# Redesigning a nanobody against ribosomal protein bS6

The modelled nanobody covered a β-sheet face of small ribosomal subunit protein bS6 from Eubacteriales, where hydrophobic and aromatic side chains lay among charged ones, and reached a neighbouring helix. All structures and binding effects described here were computed, and none was measured.

Target sequence: MNKYELVYVLSTTQGDEAVAAASEKVQALVASKGTVTNVEEWGRRKLAYEIRDEKEGFYVVVNFEAAADAPYEIDRILKINEDVLRYLLIRKDN

Starting nanobody: QVQLQESGGGSVQPGGSLTLSCAASGYIFSTASMGWFRQAPGKENEGVAAISWDGGSTTYADSVKGRFTISRDNAKDTVYLRMNSLKPEDTAIYYCASEGFNPERLFTWGYWGQGTQVTVSS

Structure prediction before any mutation:
């Protein structure tokens, strides 16, 4: 099992309830592929540049442990999630 | 852990061409923007080119526009810098950089390679 960190940025255009639902869905995805060890909500931040014409995003950091194939499965699913503006997935152990 | 390894540097005459490569590991390469930076002797590090995580946007320093091309191959976890019409002023150590995340800067250039020397002289 390896240690990972996922940072994701959610679209805020549909309001706080939609953001919360989108975040819960991403966290459920991660939990289905591994064990979540920490979740930090960084909240609304201005983006350094626009993504899909949006100037703001909701930032969340999730630390988790999973087998080596889990990051690729998470990447595949997040790639098509319309609520996720962008994400970064890094291996943190060692 | 994130590792970046540059290659393809060397010596070339003015007007010549070189292609730099940077092999990346330790993360999902396709989620991070990548960049090339350079540092000439006695000068500050400067950005040369960058390519977005989704590959849809590229940027270049004015001094290299029209001569250099950044590209990425997400299947090979590799970013490239094709350098044409090289000039003596392009002589520098060239560094590959990858986006990382930290609480103070959010997305920023967080991972760096060791560099590869490019020398352009007659």
């Amino acid at each position: 099992m390896n240690k990972y960190e996922l940072v994701y940025v959610l679209s805020t255009t549909q309001g706080d309830e939609a953001v919360a639902a989108a975040s819960e869905k991403v966290q459920a995805l991660v939990a289905s592929k591994g064990t979540v060890t920490n979740v930090e909500e960084w909240g609304r931040r201005k983006l350094a540049y626009e993504i899909r014409d949006e100037k703001e995003g909701f930032y969340v950091v999730v630390n988790f442990e999973a087998a080596a194939d889990a990051p690729y499965e998470i990447d595949r699913i997040l790639k098509i999630n319309e609520d996720v503006l962008r994400y970064l997935l890094i291996r943190k152990d060692n | 852990q994130v590792q970046l390894q540059e290659s393809g540097g060397g010596s070339v005459q003015p007007g010549g061409s070189l292609t730099l490569s940077c092999a990346a590991s330790g993360y999902i390469f396709s989620t991070a923007s990548m960049g090339w930076f350079r540092q000439a002797p006695g000068k500050e590090n400067e950005g040369v080119a960058a390519i977005s995580w989704d590959g849809g946007s590229t940027t270049y320093a004015d001094s290299v526009k029209g001569r250099f091309t950044i590209s990425r191959d997400n299947a090979k976890d590799t970013v490239y810098l094709r350098m044409n019409s090289l000039k003596p002023e392009d002589t520098a150590i060239y560094y590959c950089a990858s986006e990382g995340f930290n609480p103070e800067r959010l997305f920023t250039w967080g991972y760096w390679g060791q560099g590869t020397q490019v020398t352009v002289s007659s």

Numbering runs sequentially along each chain, without an antibody scheme. Each step made replacements in the template, meaning the best design so far, and was compared with it.

## 1. S30Q and F107L

With S30Q in CDR1 and F107L in CDR3, predicted binding was far weaker. Ser30 had only grazed the target's Asp75, whereas Phe107 had rested against its Val7, Val9, Tyr59, Arg86 and Leu88. Leucine might cover that patch poorly, but the variant could not be docked reliably and neither replacement was isolated.

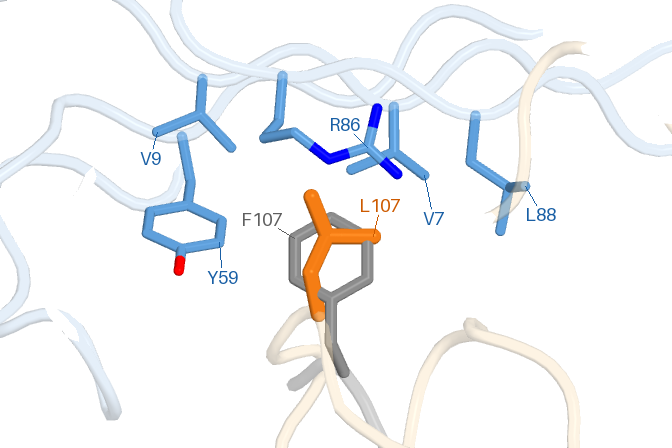
F107L beside target Val7, Val9, Tyr59, Arg86 and Leu88, with the old side chain gray, the new one orange and target residues blue. These views use one predicted model apiece and draw its polar contacts as dashes; some don't hold up in repeat predictions, and the text doesn't count them.

## 2. P103K

P103K in CDR3 ranked higher and became the template. Like proline, lysine lay against the target's Trp42, but it also formed a salt bridge with Glu40. Its long, charge-tipped chain plausibly suited these aromatic and acidic neighbours, although the contacts alone could not establish the cause.

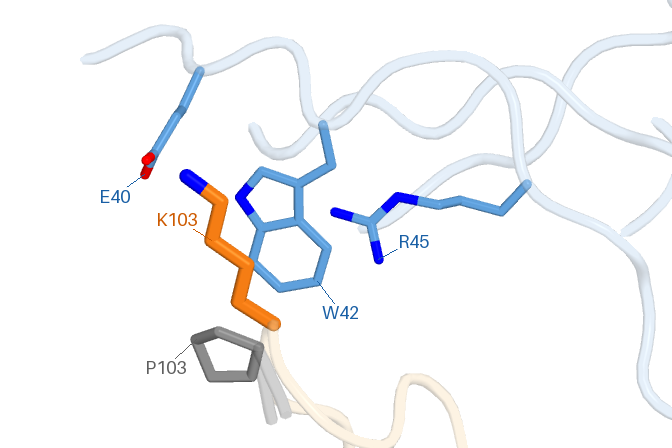
P103K with target Glu40, Trp42 and Arg45.

## 3. K103E

Reversing the charge with K103E left computed binding about the same. Glutamate kept the contact with the target's Trp42 and lost the bridge to Glu40, suggesting that the bridge was dispensable. Lysine stayed.

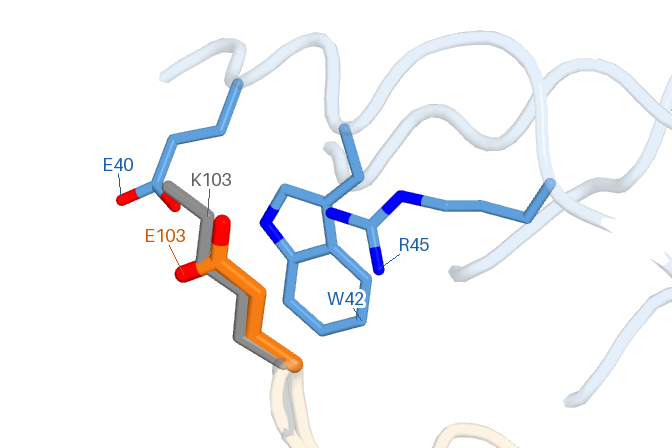
K103E near target Glu40, Trp42 and Arg45.

## 4. K103A and L106G

Computed binding went down sharply with K103A and L106G in CDR3. Alanine still touched the target's Trp42, without bridging to Glu40. Leu106 had nestled against the target's Trp42, Arg45 and Tyr59, while glycine merely brushed Arg45. Given step 3, the missing leucine was the likelier cause, though it was not tested alone.

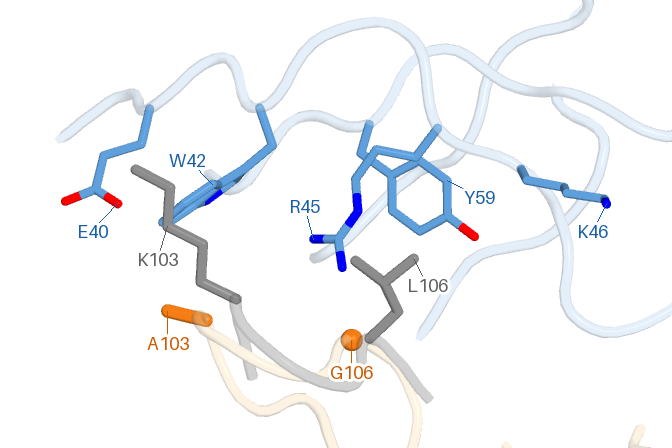
K103A and L106G with target Glu40, Trp42, Arg45, Lys46 and Tyr59.

## 5. F101I and Y111S

The CDR3 pair F101I and Y111S ranked about level with the template and was not kept. Isoleucine retained Phe101's contacts with the target's Val7 and Trp42, trading Val61 for Tyr59 and Leu88. Serine gave up Tyr111's contact with target Ile90. Gains elsewhere, including a hydrogen bond from the binder's Gln1 to target Asn94, may have offset the losses.

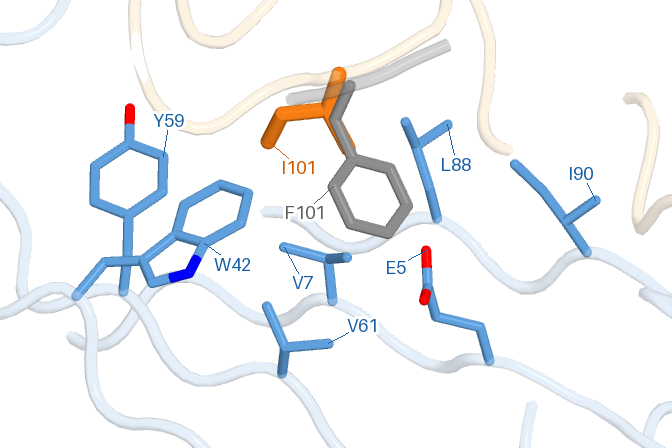
F101I among target Glu5, Val7, Trp42, Tyr59, Val61, Leu88 and Ile90.

## 6. T31I and N102L

Combining T31I in CDR1 with N102L in CDR3 made predicted binding much weaker. Thr31 had touched the target's Tyr87 and Leu88 and made a backbone hydrogen bond to Arg86, while Asn102 had skimmed its Trp42. Both polar side chains became hydrophobic, but no dependable complex emerged to show which mattered.

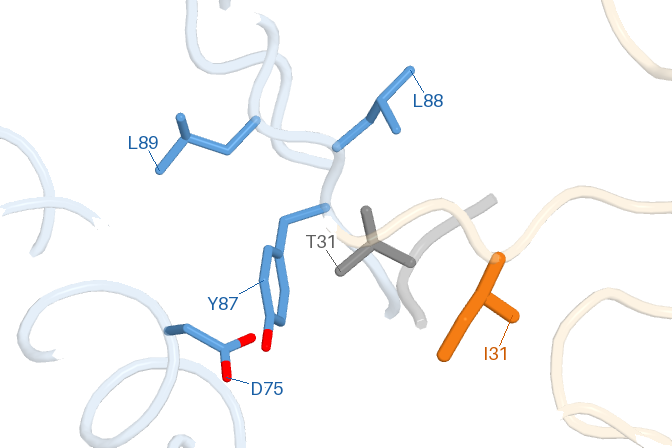
T31I beside target Asp75, Tyr87, Leu88 and Leu89.

## 7. N102E and L106V

N102E with L106V ranked far lower. One put a charge near the target's Trp42, and the other shortened a side chain that had reached its Trp42, Arg45 and Tyr59. The variant's placement was too uncertain to interpret.

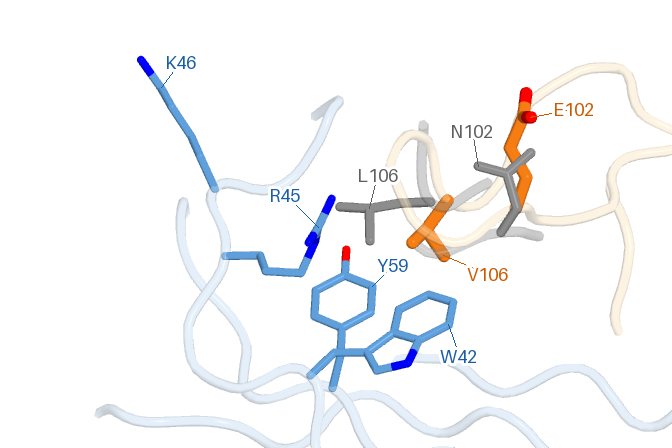
L106V and N102E with target Trp42, Arg45, Lys46 and Tyr59.

## 8. L106F

L106F alone weakened predicted binding. Phenylalanine met the same target residues as leucine, Trp42, Arg45 and Tyr59, so those contacts did not explain the drop. A flat ring may have fitted less comfortably than a branched chain.

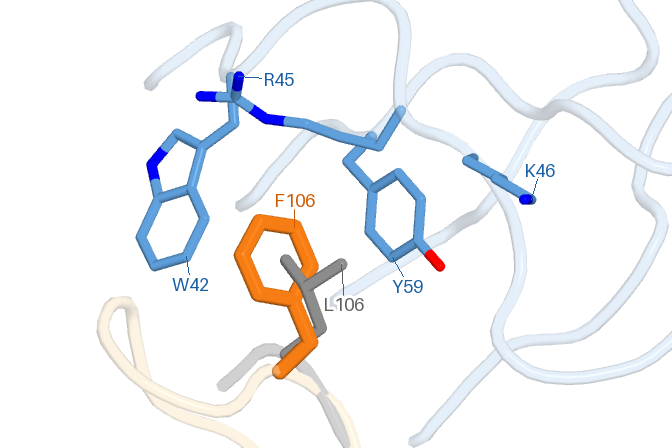
L106F against target Trp42, Arg45, Lys46 and Tyr59.

## 9. G100S

After G100S in CDR3, computed binding went down steeply. Both residues only grazed the target's Leu88, but the binder's Phe101 lost target Val61, Phe107 lost Val7, and Trp53 lost its hydrogen bond to Tyr49. Glycine permits unusual backbone angles, which this loop may have needed.

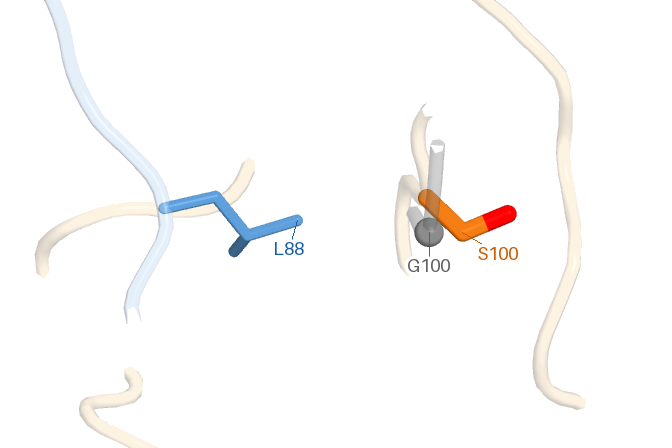
G100S next to target Leu88.

## 10. S33Y

The CDR1 replacement S33Y ranked much lower. Serine had just brushed the target's Arg86, whereas tyrosine leaned on Tyr49. Hydrogen bonds from the binder's Gly26 to target Arg91 and from Trp53 to target Tyr49 disappeared, suggesting that the bulky ring shifted the nanobody.

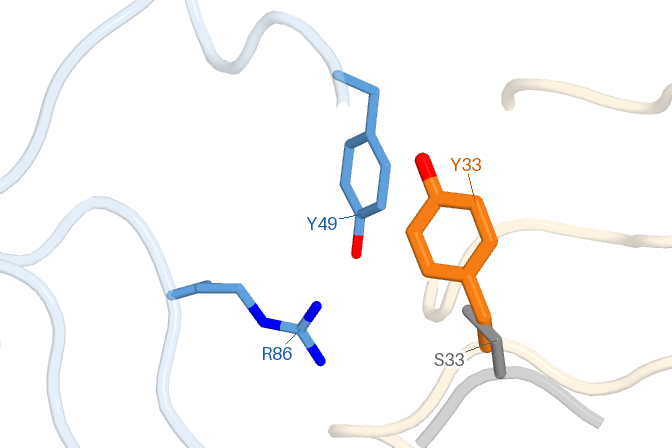
S33Y with target Tyr49 and Arg86.

## 11. S30H

Predicted binding was stronger with S30H, which joined Lys103 in the template. Serine had made no lasting contact, while histidine lay against Asp75 on the target's helix and hydrogen-bonded to it. The longer polar side chain probably bridged a gap, and the binder's Thr31 also gained a hydrogen bond to the backbone of target Tyr87.

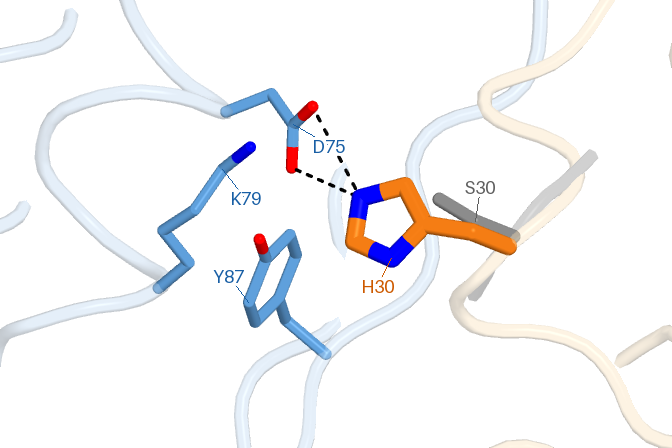
S30H near target Asp75, Lys79 and Tyr87.

## 12. Y27M and D54N

Y27M in CDR1 and D54N in CDR2 raised computed binding, and both were carried forward. Methionine kept tyrosine's contact with the target's Ile90, which the binder's Val2 now touched too. Asparagine skimmed target Tyr49, where aspartate had made no persistent contact. Snugger hydrophobic packing or the removed charge could have helped, but neither replacement was tested separately.

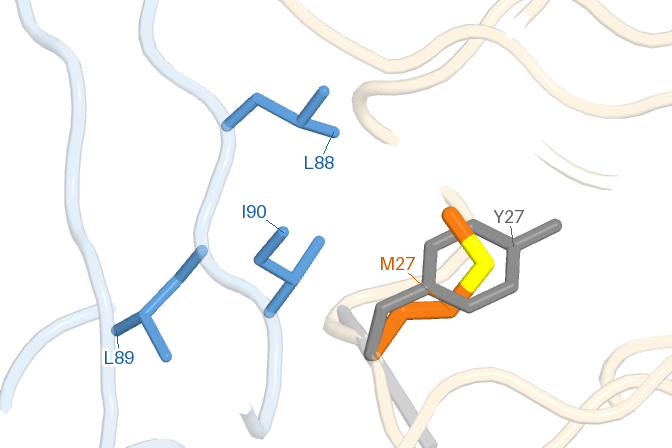
Y27M beside target Leu88, Leu89 and Ile90.

## 13. N102G

N102G made predicted binding far weaker. Asparagine and glycine both had only marginal contact with the target's Trp42, leaving the result unexplained. Asparagine may have supported the shape of CDR3.

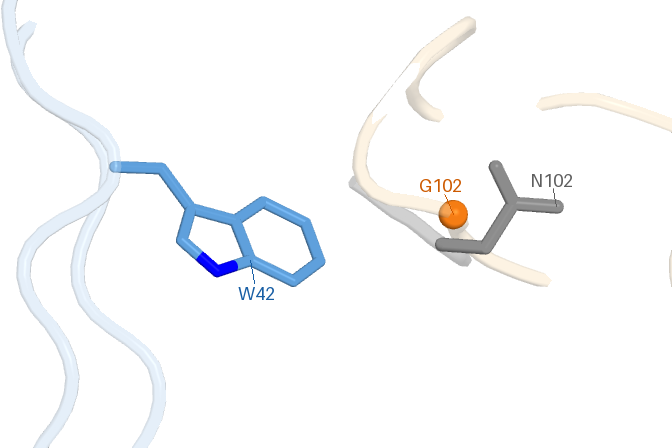
N102G next to target Trp42.

## 14. L106F and F107Y

Together, L106F and F107Y ranked lower. Phe106 kept the target's Tyr59 but exchanged Trp42 and Arg45 for Arg86. Tyr107 held none of phenylalanine's contacts, and the binder's Phe101 lost target Val61. L106F had already been unfavourable alone, so tyrosine's share was unclear.

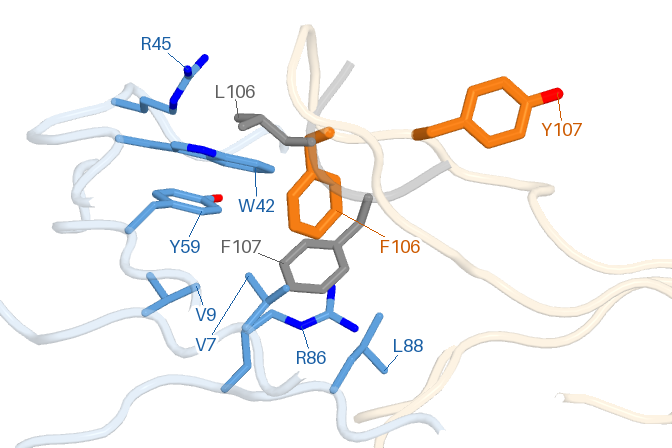
L106F and F107Y with target Val7, Val9, Trp42, Arg45, Tyr59, Arg86 and Leu88.

## 15. G100Q

Computed binding went down with G100Q. Contact with the target's Leu88 remained slight, while the binder's Phe101 lost target Val61 and Phe107 lost Val7 and Val9. As with serine, adding a side chain seemed to unseat the neighbouring aromatic rings.

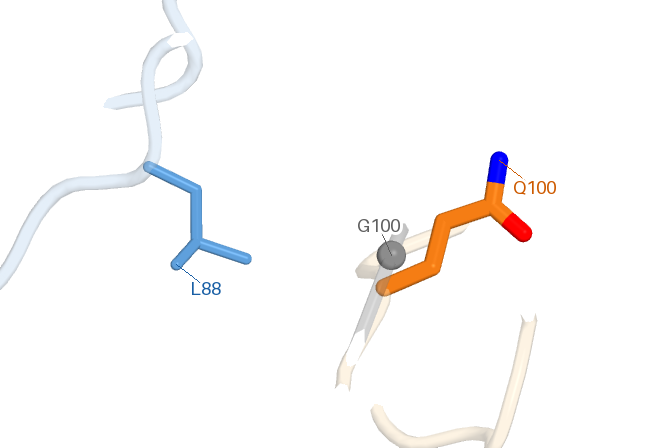
G100Q next to target Leu88.

## 16. K103P

Restoring proline with K103P left the ranking essentially unchanged, and lysine was retained. Proline touched the target's Trp42 but lost the Glu40 salt bridge and a backbone hydrogen bond to Arg45. The advantage seen in step 2 thus apparently depended on the surrounding design.

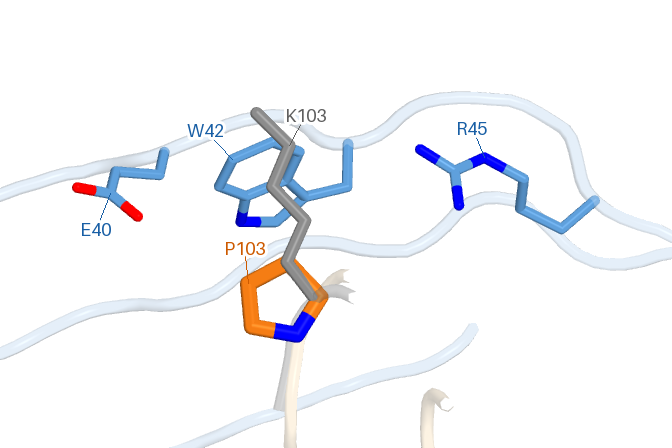
K103P with target Glu40, Trp42 and Arg45.

## 17. G26P and G100S

G26P in CDR1 with G100S ranked far lower. Proline, which has no amide hydrogen, lost Gly26's backbone pairing with the target's Arg91, and the binder's Gln1 lost its pairing with Asp93. Position 100 still only brushed target Leu88. G100S had been very costly alone, so proline could not be assigned the drop.

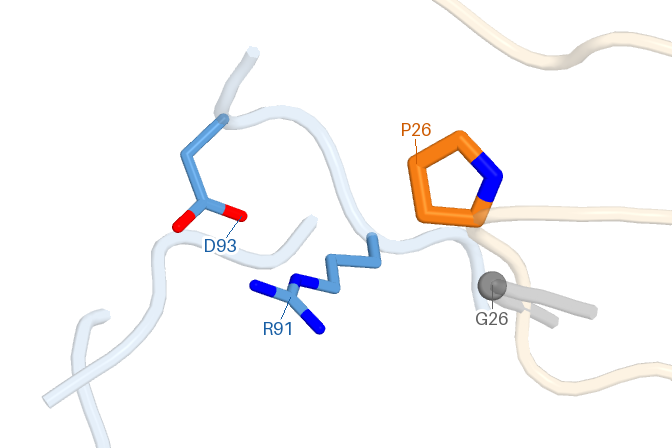
G26P near target Arg91 and Asp93.

## 18. F107Y

On its own, F107Y gave weaker predicted binding. Tyrosine hydrogen-bonded to the target's Tyr59 and touched Ala48, but left Val7, Val9, Arg86 and Leu88. Its hydroxyl was probably hard to bury in that largely hydrophobic patch.

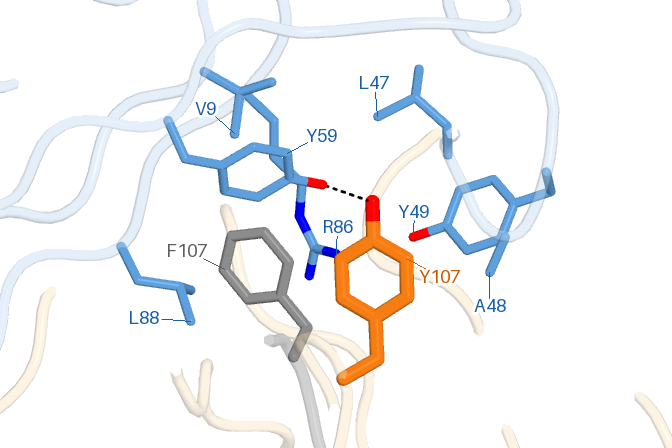
F107Y among target Val9, Leu47, Ala48, Tyr49, Tyr59, Arg86 and Leu88.

## 19. E99D

Shortening the CDR3 acid with E99D lowered computed binding. The salt bridge with the target's Arg86 survived, so no lost contact accounted for this. Aspartate's shorter reach may have strained the geometry.

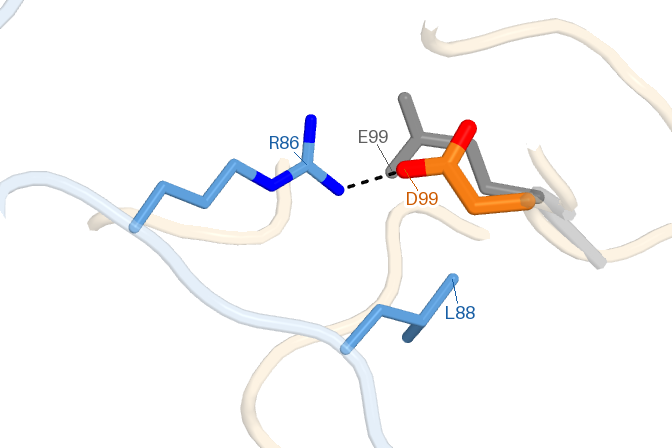
E99D with target Arg86 and Leu88.

## What the predictions favor on bS6

The best design came from step 12 and carried Y27M, S30H, D54N and P103K. It ranked far above the start, with a confidently modelled interface.

Final nanobody: QVQLQESGGGSVQPGGSLTLSCAASGMIFHTASMGWFRQAPGKENEGVAAISWNGGSTTYADSVKGRFTISRDNAKDTVYLRMNSLKPEDTAIYYCASEGFNKERLFTWGYWGQGTQVTVSS

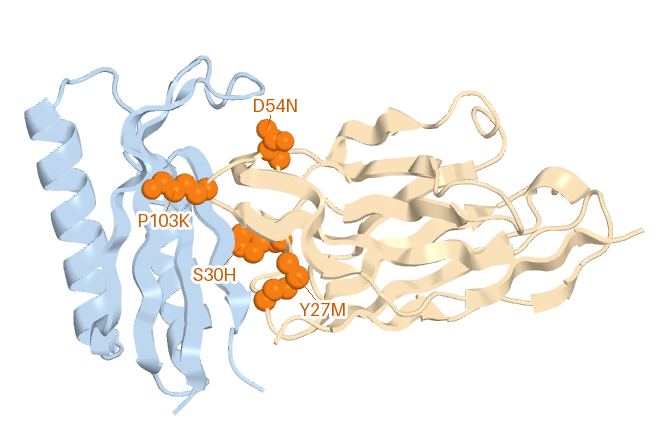
The whole final complex, with the target pale blue, the binder pale orange and side chains differing from the start as orange spheres.

On the sheet, the predictions favor hydrophobic CDR3 side chains: Phe107 over the target's Val7, Val9 and Leu88, Leu106 against its Trp42, Arg45 and Tyr59, and phenylalanine or possibly isoleucine at binder position 101. They prefer glutamate at 99 to reach target Arg86 and retain Gly100 and Asn102, probably for loop shape. Position 103 tolerated either charge beside target Trp42.

In CDR1, they favor His30 for hydrogen bonding to target Asp75. The best model also had Met27 on target Ile90, and backbone pairing of Gly26, Ile28 and Thr31 along the target strand running from Arg86 to Arg91.

They argue against a side chain at binder position 100, glycine at 102, tyrosine at 33 or 107, phenylalanine at 106 and aspartate at 99.